# Side-chain swaps in a nanobody against a MarR family regulator

The target is a MarR family transcriptional regulator from Sphingobacteriaceae.

Target sequence: MALYRKECMPLGRNAIEVMLYAYGKPGITLSEVSRNLLHCNISQTKRTINTLVSKGVFWSFGYGKKGKPKRFYLSEEGNKHASVYLSFLNAE

Starting nanobody, numbered sequentially along the chain: QVQLQESGGGLVQSGGSLRLSCAASRNISDFLEMGWYRQAPGNQRELVASIYSDGDTDYVDSVKGRFTISRDIAENTVYLQMNSLNPEDTAVYYCKGFLDEGRVVYDYWGKGTQVTVSS

Here is the predicted structure of the unmutated complex.
């Protein structure tokens, strides 16, 4: 059971918003999400995205070789969850 | 519907060489990453080497300098050249690919090919 807090929180609500933000996009980065979606510091954004990776919603690619940031992509399972969630939200 | 098919495994003497091939049914340029994994009996499947869409490569320390991952985009094939083999390299070798469909990345495994290194 996810519990939501009023501030920028890593569990539940923020994870859903990041998952939906990624829907239909190529890979996303921590700084992109921190700046454009959650408006949280990078550490909080990292925790949210790492939860999504650990739950199998995202694949993470890149080791930072050649200075490139990691990119996070929806897995097949993550895409299914996002699409179901979006269709539920749009049913109103 | 993506198929990855390994070949090139077999029995080889210690110190010998083998070249594994992984043929894909899709353009390998569509994969963000392809790689080789191996699994010895009683052990977990472990990463051996990866090749990324930009051609960059990465290796586990135990094979650095002995194994080389490469690809031929025209033939839709990824290779693993294995030199200076020793019995600890004995395993089933699996090809894995992460296919980028633009919005979603899917993972696919091959069926594996046996490599046996005798002393």

All the complexes here are computer models, so structures and binding outcomes alike are predictions, not measurements.

## Tyrosine in place of Phe98

With tyrosine in place of Phe98 in CDR3, predicted binding is weaker than for the starting nanobody, our baseline. The phenylalanine rests against the target's Trp59 and Phe61, two aromatic strand residues. Tyrosine adds only a hydroxyl, yet this design finds no reliable placement, so there are no new contacts to explain the loss.

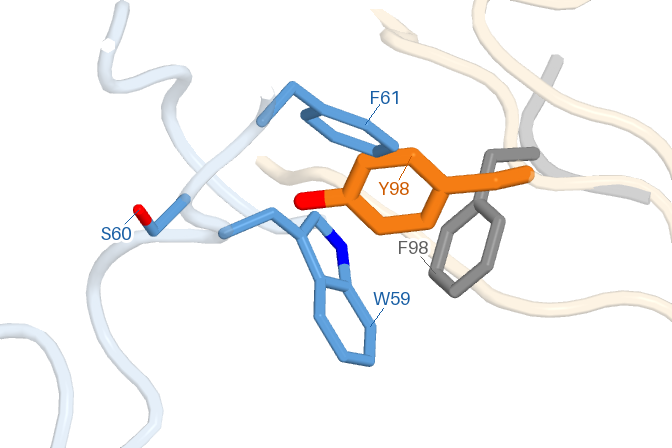
Tyrosine (orange) in place of Phe98 (gray), overlaid on the baseline pose, with target residues Trp59, Ser60 and Phe61 (blue). Each close-up shows one of several predicted models, with close polar atoms joined by dashes; only those that persist from model to model count as bonds in the text.

## Tyrosine in place of Leu32

The design with tyrosine in place of Leu32 is expected to lose much of the baseline's affinity. This CDR1 leucine lies against the target's Phe61 and Tyr73. The variant cannot be positioned with confidence; perhaps a long, rigid ring is too much for the space.

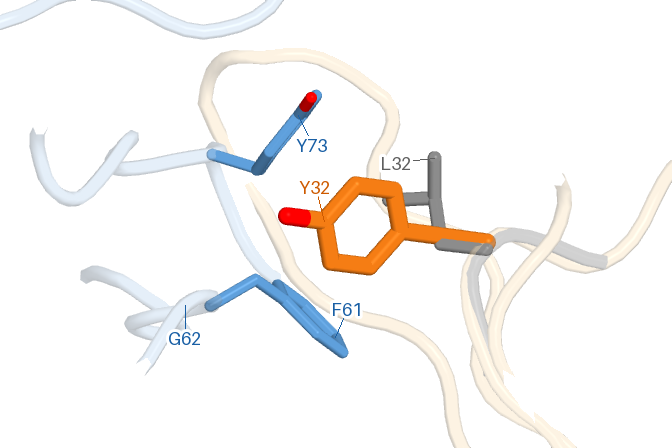
Tyrosine in place of Leu32, overlaid on the baseline pose, with target Phe61, Gly62 and Tyr73.

## Glutamate in place of Asp56, phenylalanine in place of Thr57

With both CDR2 swaps, the modeled grip neither tightens nor loosens. Asp56 only grazes the target's Lys65 and Lys66, whereas the longer glutamate forms a salt bridge with Lys65. Neither residue at 57 makes lasting contact, and the binder's Asp58 gains a hydrogen bond to target Tyr63. Exposed polar contacts often earn little because water competes for them, which may apply here. The baseline stays.

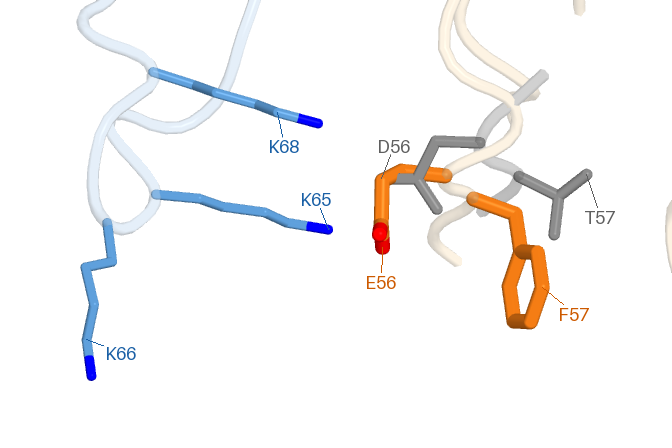
Glutamate and phenylalanine in place of Asp56 and Thr57, with target Lys65, Lys66 and Lys68.

## Leucine in place of Asp100

For leucine in place of Asp100, predicted binding is much higher. The CDR3 aspartate has no steady partner, while leucine settles against the target's Tyr73. Covering that ring with a hydrophobic side chain instead of holding a charge nearby is the likely benefit.

Elsewhere, the binder's Asp56 gains a salt bridge to target Lys68. Its Arg103 shifts from target Gly24 to Tyr23, touching that residue and hydrogen-bonding to its backbone. This design becomes the baseline.

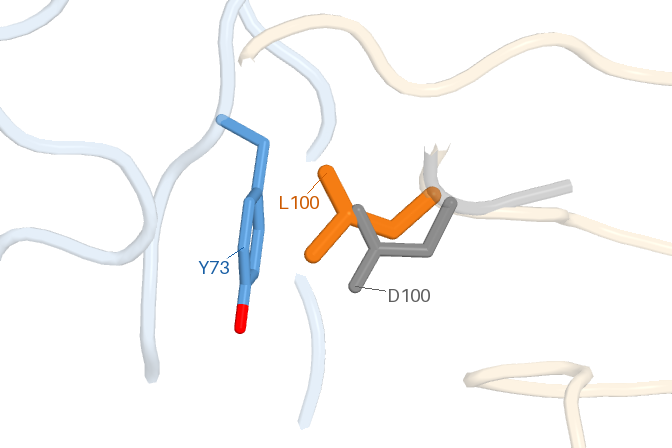
Leucine in place of Asp100, with target Tyr73.

## Tyrosine in place of Phe98, alongside Leu100

With tyrosine in place of Phe98 on the new baseline, computed affinity is maintained. The tyrosine meets the target's Trp59 and Phe61 just as phenylalanine does. A better-anchored CDR3 may explain why the hydroxyl is now tolerated. Phe98 stays.

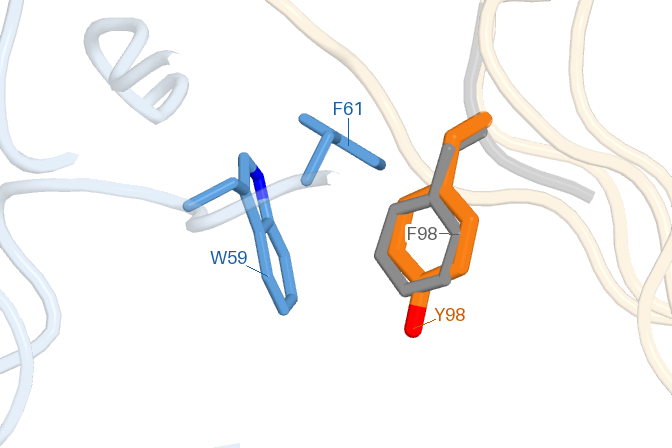
Tyrosine in place of Phe98, with target Trp59 and Phe61.

## Methionine in place of Arg103

The prediction is that methionine in place of Arg103 leaves binding essentially unchanged. The CDR3 arginine touches the target's Tyr23 and Asn79 and bonds to the Tyr23 backbone. Methionine lies along Gly24, Lys25 and Pro26 instead, and the binder's Val104 loses touch with target Glu76. The new packing may offset these losses, and the baseline keeps arginine.

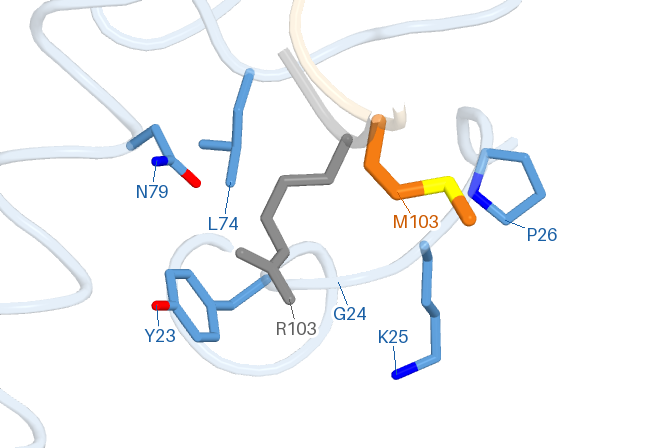
Methionine in place of Arg103, with target Tyr23, Gly24, Lys25, Pro26, Leu74 and Asn79.

## Serine in place of Tyr106

Serine in place of Tyr106 is about equivalent to the baseline in predicted binding. The CDR3 tyrosine leans on Glu76, in a target helix. Serine keeps that contact and adds a hydrogen bond, while the binder's Val104 slips off target Ser75. The ring appears dispensable, but the swap is not carried forward.

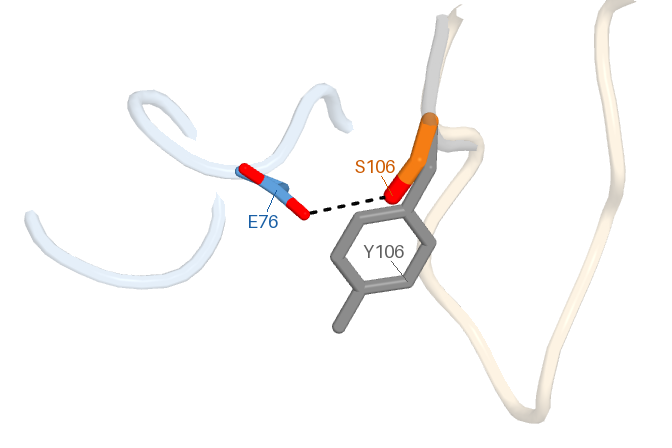
Serine in place of Tyr106, with target Glu76.

## Valine in place of Phe98

The design with valine in place of Phe98 is expected to lose a great deal of affinity. Its position on the target is uncertain. A short, branched side chain probably cannot span Trp59 and Phe61 on the target as the ring does.

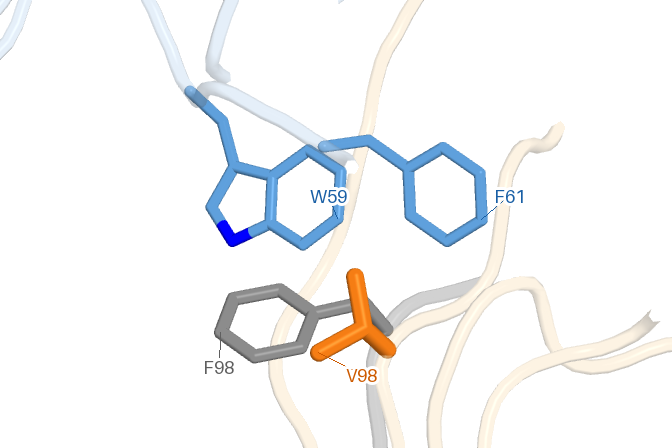
Valine in place of Phe98, with target Trp59 and Phe61.

## Leucine in place of Phe98, isoleucine in place of Val105

With these two CDR3 swaps, the modeled grip loosens sharply. In the baseline, both residues touch the target's Trp59 and Phe61. Val105 also contacts Tyr73, and its backbone hydrogen-bonds to Trp59 and to the Leu74 backbone. The variant has no dependable pose, and this design alone cannot tell us which swap is responsible.

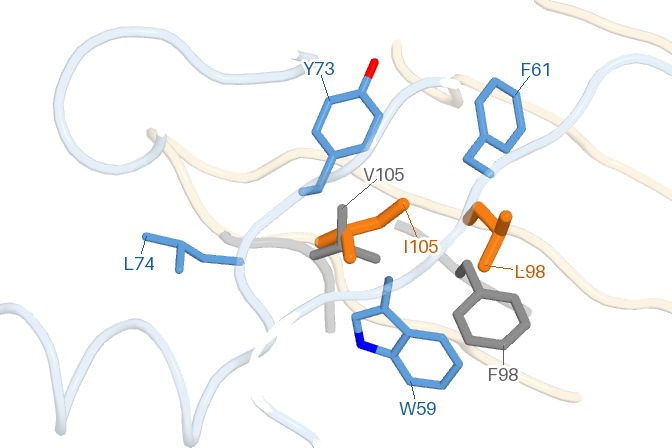
Leucine and isoleucine in place of Phe98 and Val105, with target Trp59, Phe61, Tyr73 and Leu74.

## Proline in place of Asp107

For proline in place of Asp107, predicted binding is higher. Both residues sit against the target's Trp59, so the contacts alone do not explain the gain. Proline's nonpolar ring plausibly suits an indole better than a carboxylate does, and it may also stiffen this end of CDR3. It joins Leu100 in the baseline.

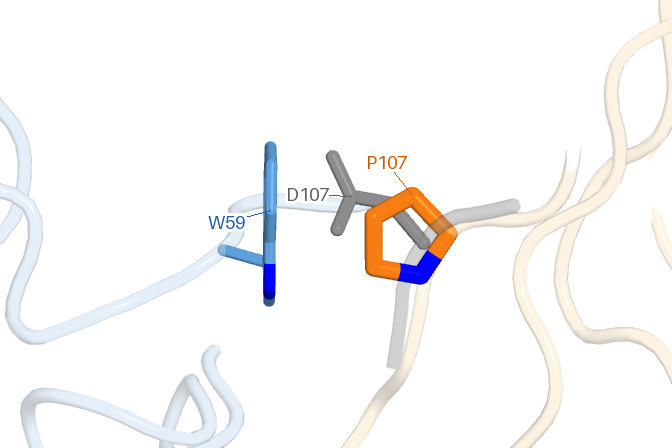
Proline in place of Asp107, with target Trp59.

## Isoleucine in place of Phe98, methionine in place of Gly102

Computed affinity decreases steeply with this pair of CDR3 swaps. The baseline's Phe98 covers target Trp59 and Phe61, while Gly102 just brushes Pro26. No trustworthy pose emerges for the variant. Losing the ring would fit the valine result, but replacing a flexible glycine could also disturb the loop, and the two effects cannot be separated.

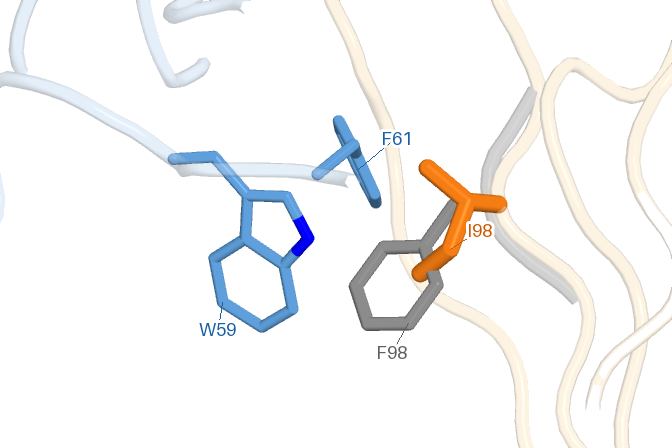
Isoleucine in place of Phe98, with target Trp59 and Phe61.

## Serine in place of Val104

The models suggest that serine in place of Val104 weakens binding. This CDR3 valine nestles among the target's Ser75, Glu76 and Asn79, where a loop meets a helix. Serine touches Leu74 and Asn79 instead, and the binder's Arg103 loses its hydrogen bond to target Tyr23. Although the site is polar, valine's bulk seems to help seat the loop, so it stays.

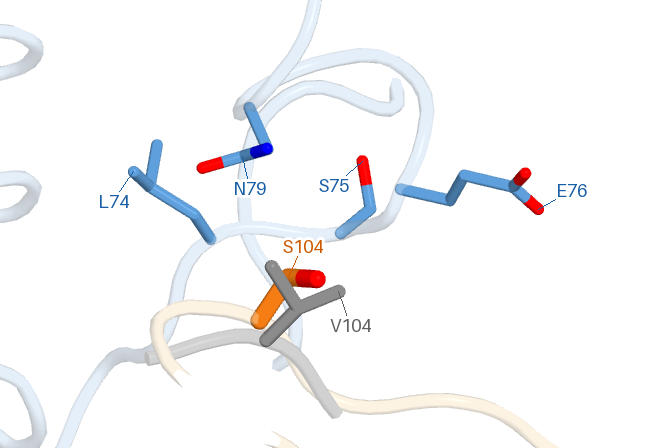
Serine in place of Val104, with target Leu74, Ser75, Glu76 and Asn79.

## Phenylalanine in place of Leu100

Against the baseline, phenylalanine in place of Leu100 is predicted to bind more weakly. It keeps leucine's contact with target Tyr73 and also reaches Pro26, but the binder's Arg103 again loses its bond to target Tyr23. The larger ring may nudge the neighboring stretch of CDR3 out of position. Leucine stays.

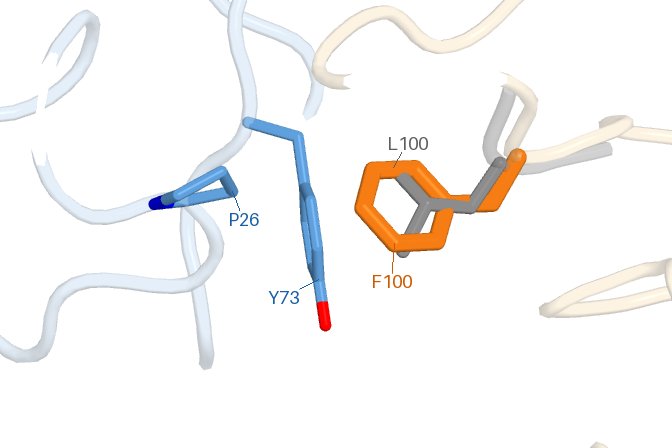
Phenylalanine in place of Leu100, with target Pro26 and Tyr73.

## Isoleucine in place of Val105

The design with only isoleucine in place of Val105 is expected to lose substantial affinity. Isoleucine still touches the target's Trp59, Phe61 and Tyr73 and keeps the backbone pairing with Leu74. However, the hydrogen bond from its backbone to Trp59 disappears, while the binder's Arg103 picks up target Pro26.

One extra carbon seems enough to crowd this site. This swap could also account for the loss in the earlier design containing Leu98, leaving that leucine's own effect unknown.

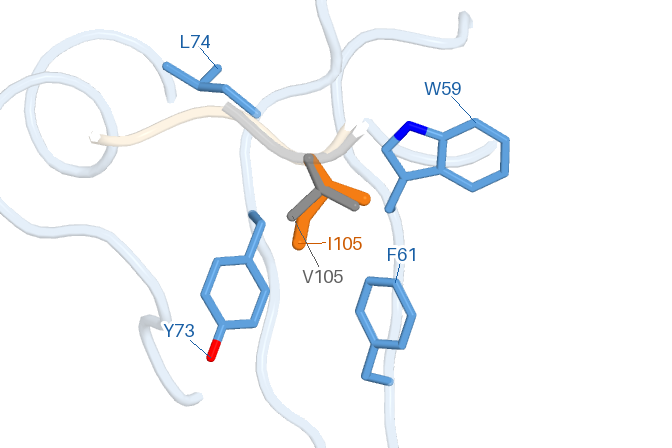
Isoleucine in place of Val105, with target Trp59, Phe61, Tyr73 and Leu74.

## Tyrosine in place of Val105

With tyrosine in place of Val105, the modeled grip loosens greatly. There is no convincing pose to compare with valine's fit among the target's Trp59, Phe61 and Tyr73. Taken with the isoleucine result, this suggests a site with little spare room. Valine stays.

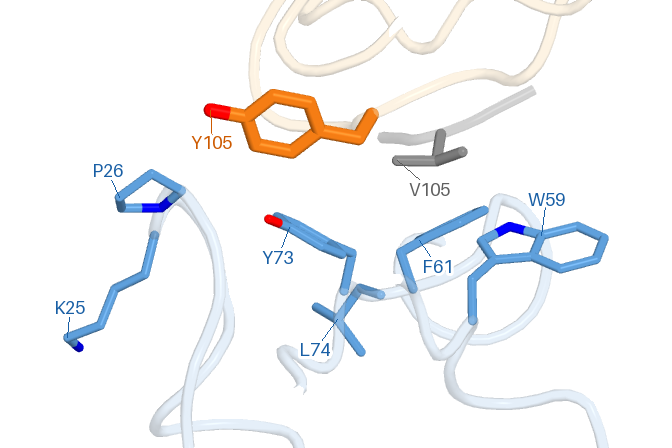
Tyrosine in place of Val105, with target Lys25, Pro26, Trp59, Phe61, Tyr73 and Leu74.

## Asparagine in place of Tyr52, tyrosine in place of Phe98

For these two swaps together, predicted binding is higher. In CDR2, Tyr52 rests on the target's Gly62, whereas the smaller asparagine only skims Tyr63. The binder's Ser50 gains a hydrogen bond to target Tyr63, and its Asp54 loses a salt bridge to target Lys68. Tyr98 keeps phenylalanine's contacts with Trp59 and Phe61.

A smaller residue at 52 may let CDR2 settle against the Tyr63 loop. But neither swap is tested alone on this baseline, so the credit belongs to the pair, and both are carried forward.

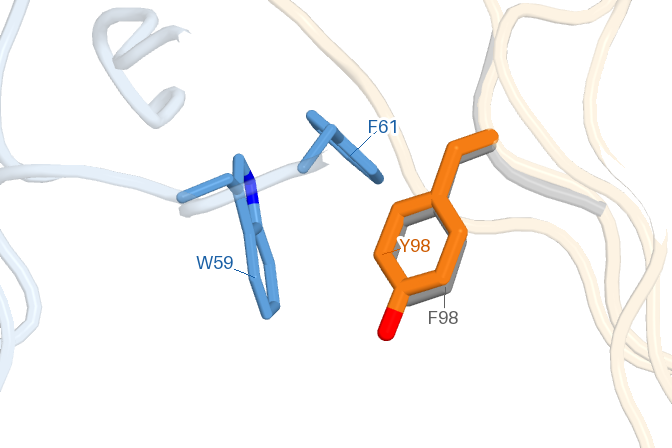
Tyrosine in place of Phe98, with target Trp59 and Phe61.

## The resulting nanobody

That design is the best overall, carrying Asn52, Tyr98, Leu100 and Pro107. It has a confidently modeled interface and is predicted to bind far better than the starting nanobody.

Final sequence: QVQLQESGGGLVQSGGSLRLSCAASRNISDFLEMGWYRQAPGNQRELVASINSDGDTDYVDSVKGRFTISRDIAENTVYLQMNSLNPEDTAVYYCKGYLLEGRVVYPYWGKGTQVTVSS

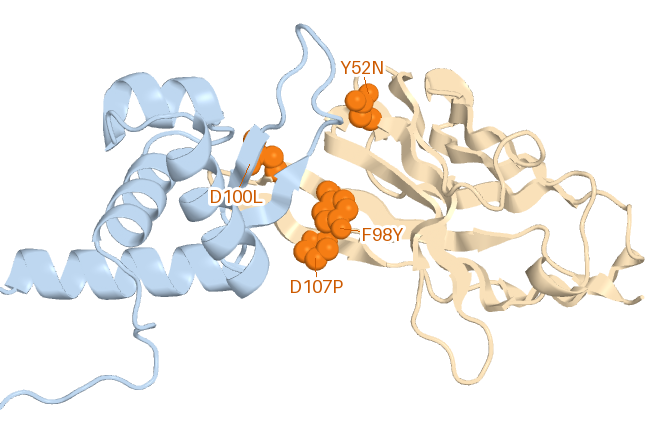
The whole final complex, with the target pale blue, the binder pale orange and the side chains that differ from the start as orange spheres.

## What this target wants from a binder

The predictions favor closely fitted, largely nonpolar cover for the target's Trp59, Phe61 and Tyr73. At the center is the binder's Val105, whose backbone bonds to target Trp59 and Leu74. Around it, the models prefer leucine at 32 and 100, proline at 107, and an aromatic ring at 98, with tyrosine's acceptability depending on the other swaps present. Val104 supports the interface beside target Ser75, Glu76 and Asn79.

The edges look more forgiving. Binder position 103 accepts arginine or methionine, and 106 accepts tyrosine or serine. In CDR2, Ser50 and Asp56 offer polar partners to target Tyr63 and Lys68, though a new salt bridge need not raise predicted affinity.

The models argue against aspartate at 100 or 107, valine at 98 and serine at 104. They also discourage extra bulk where the fit already appears close: tyrosine at 32, phenylalanine at 100, and even isoleucine at 105.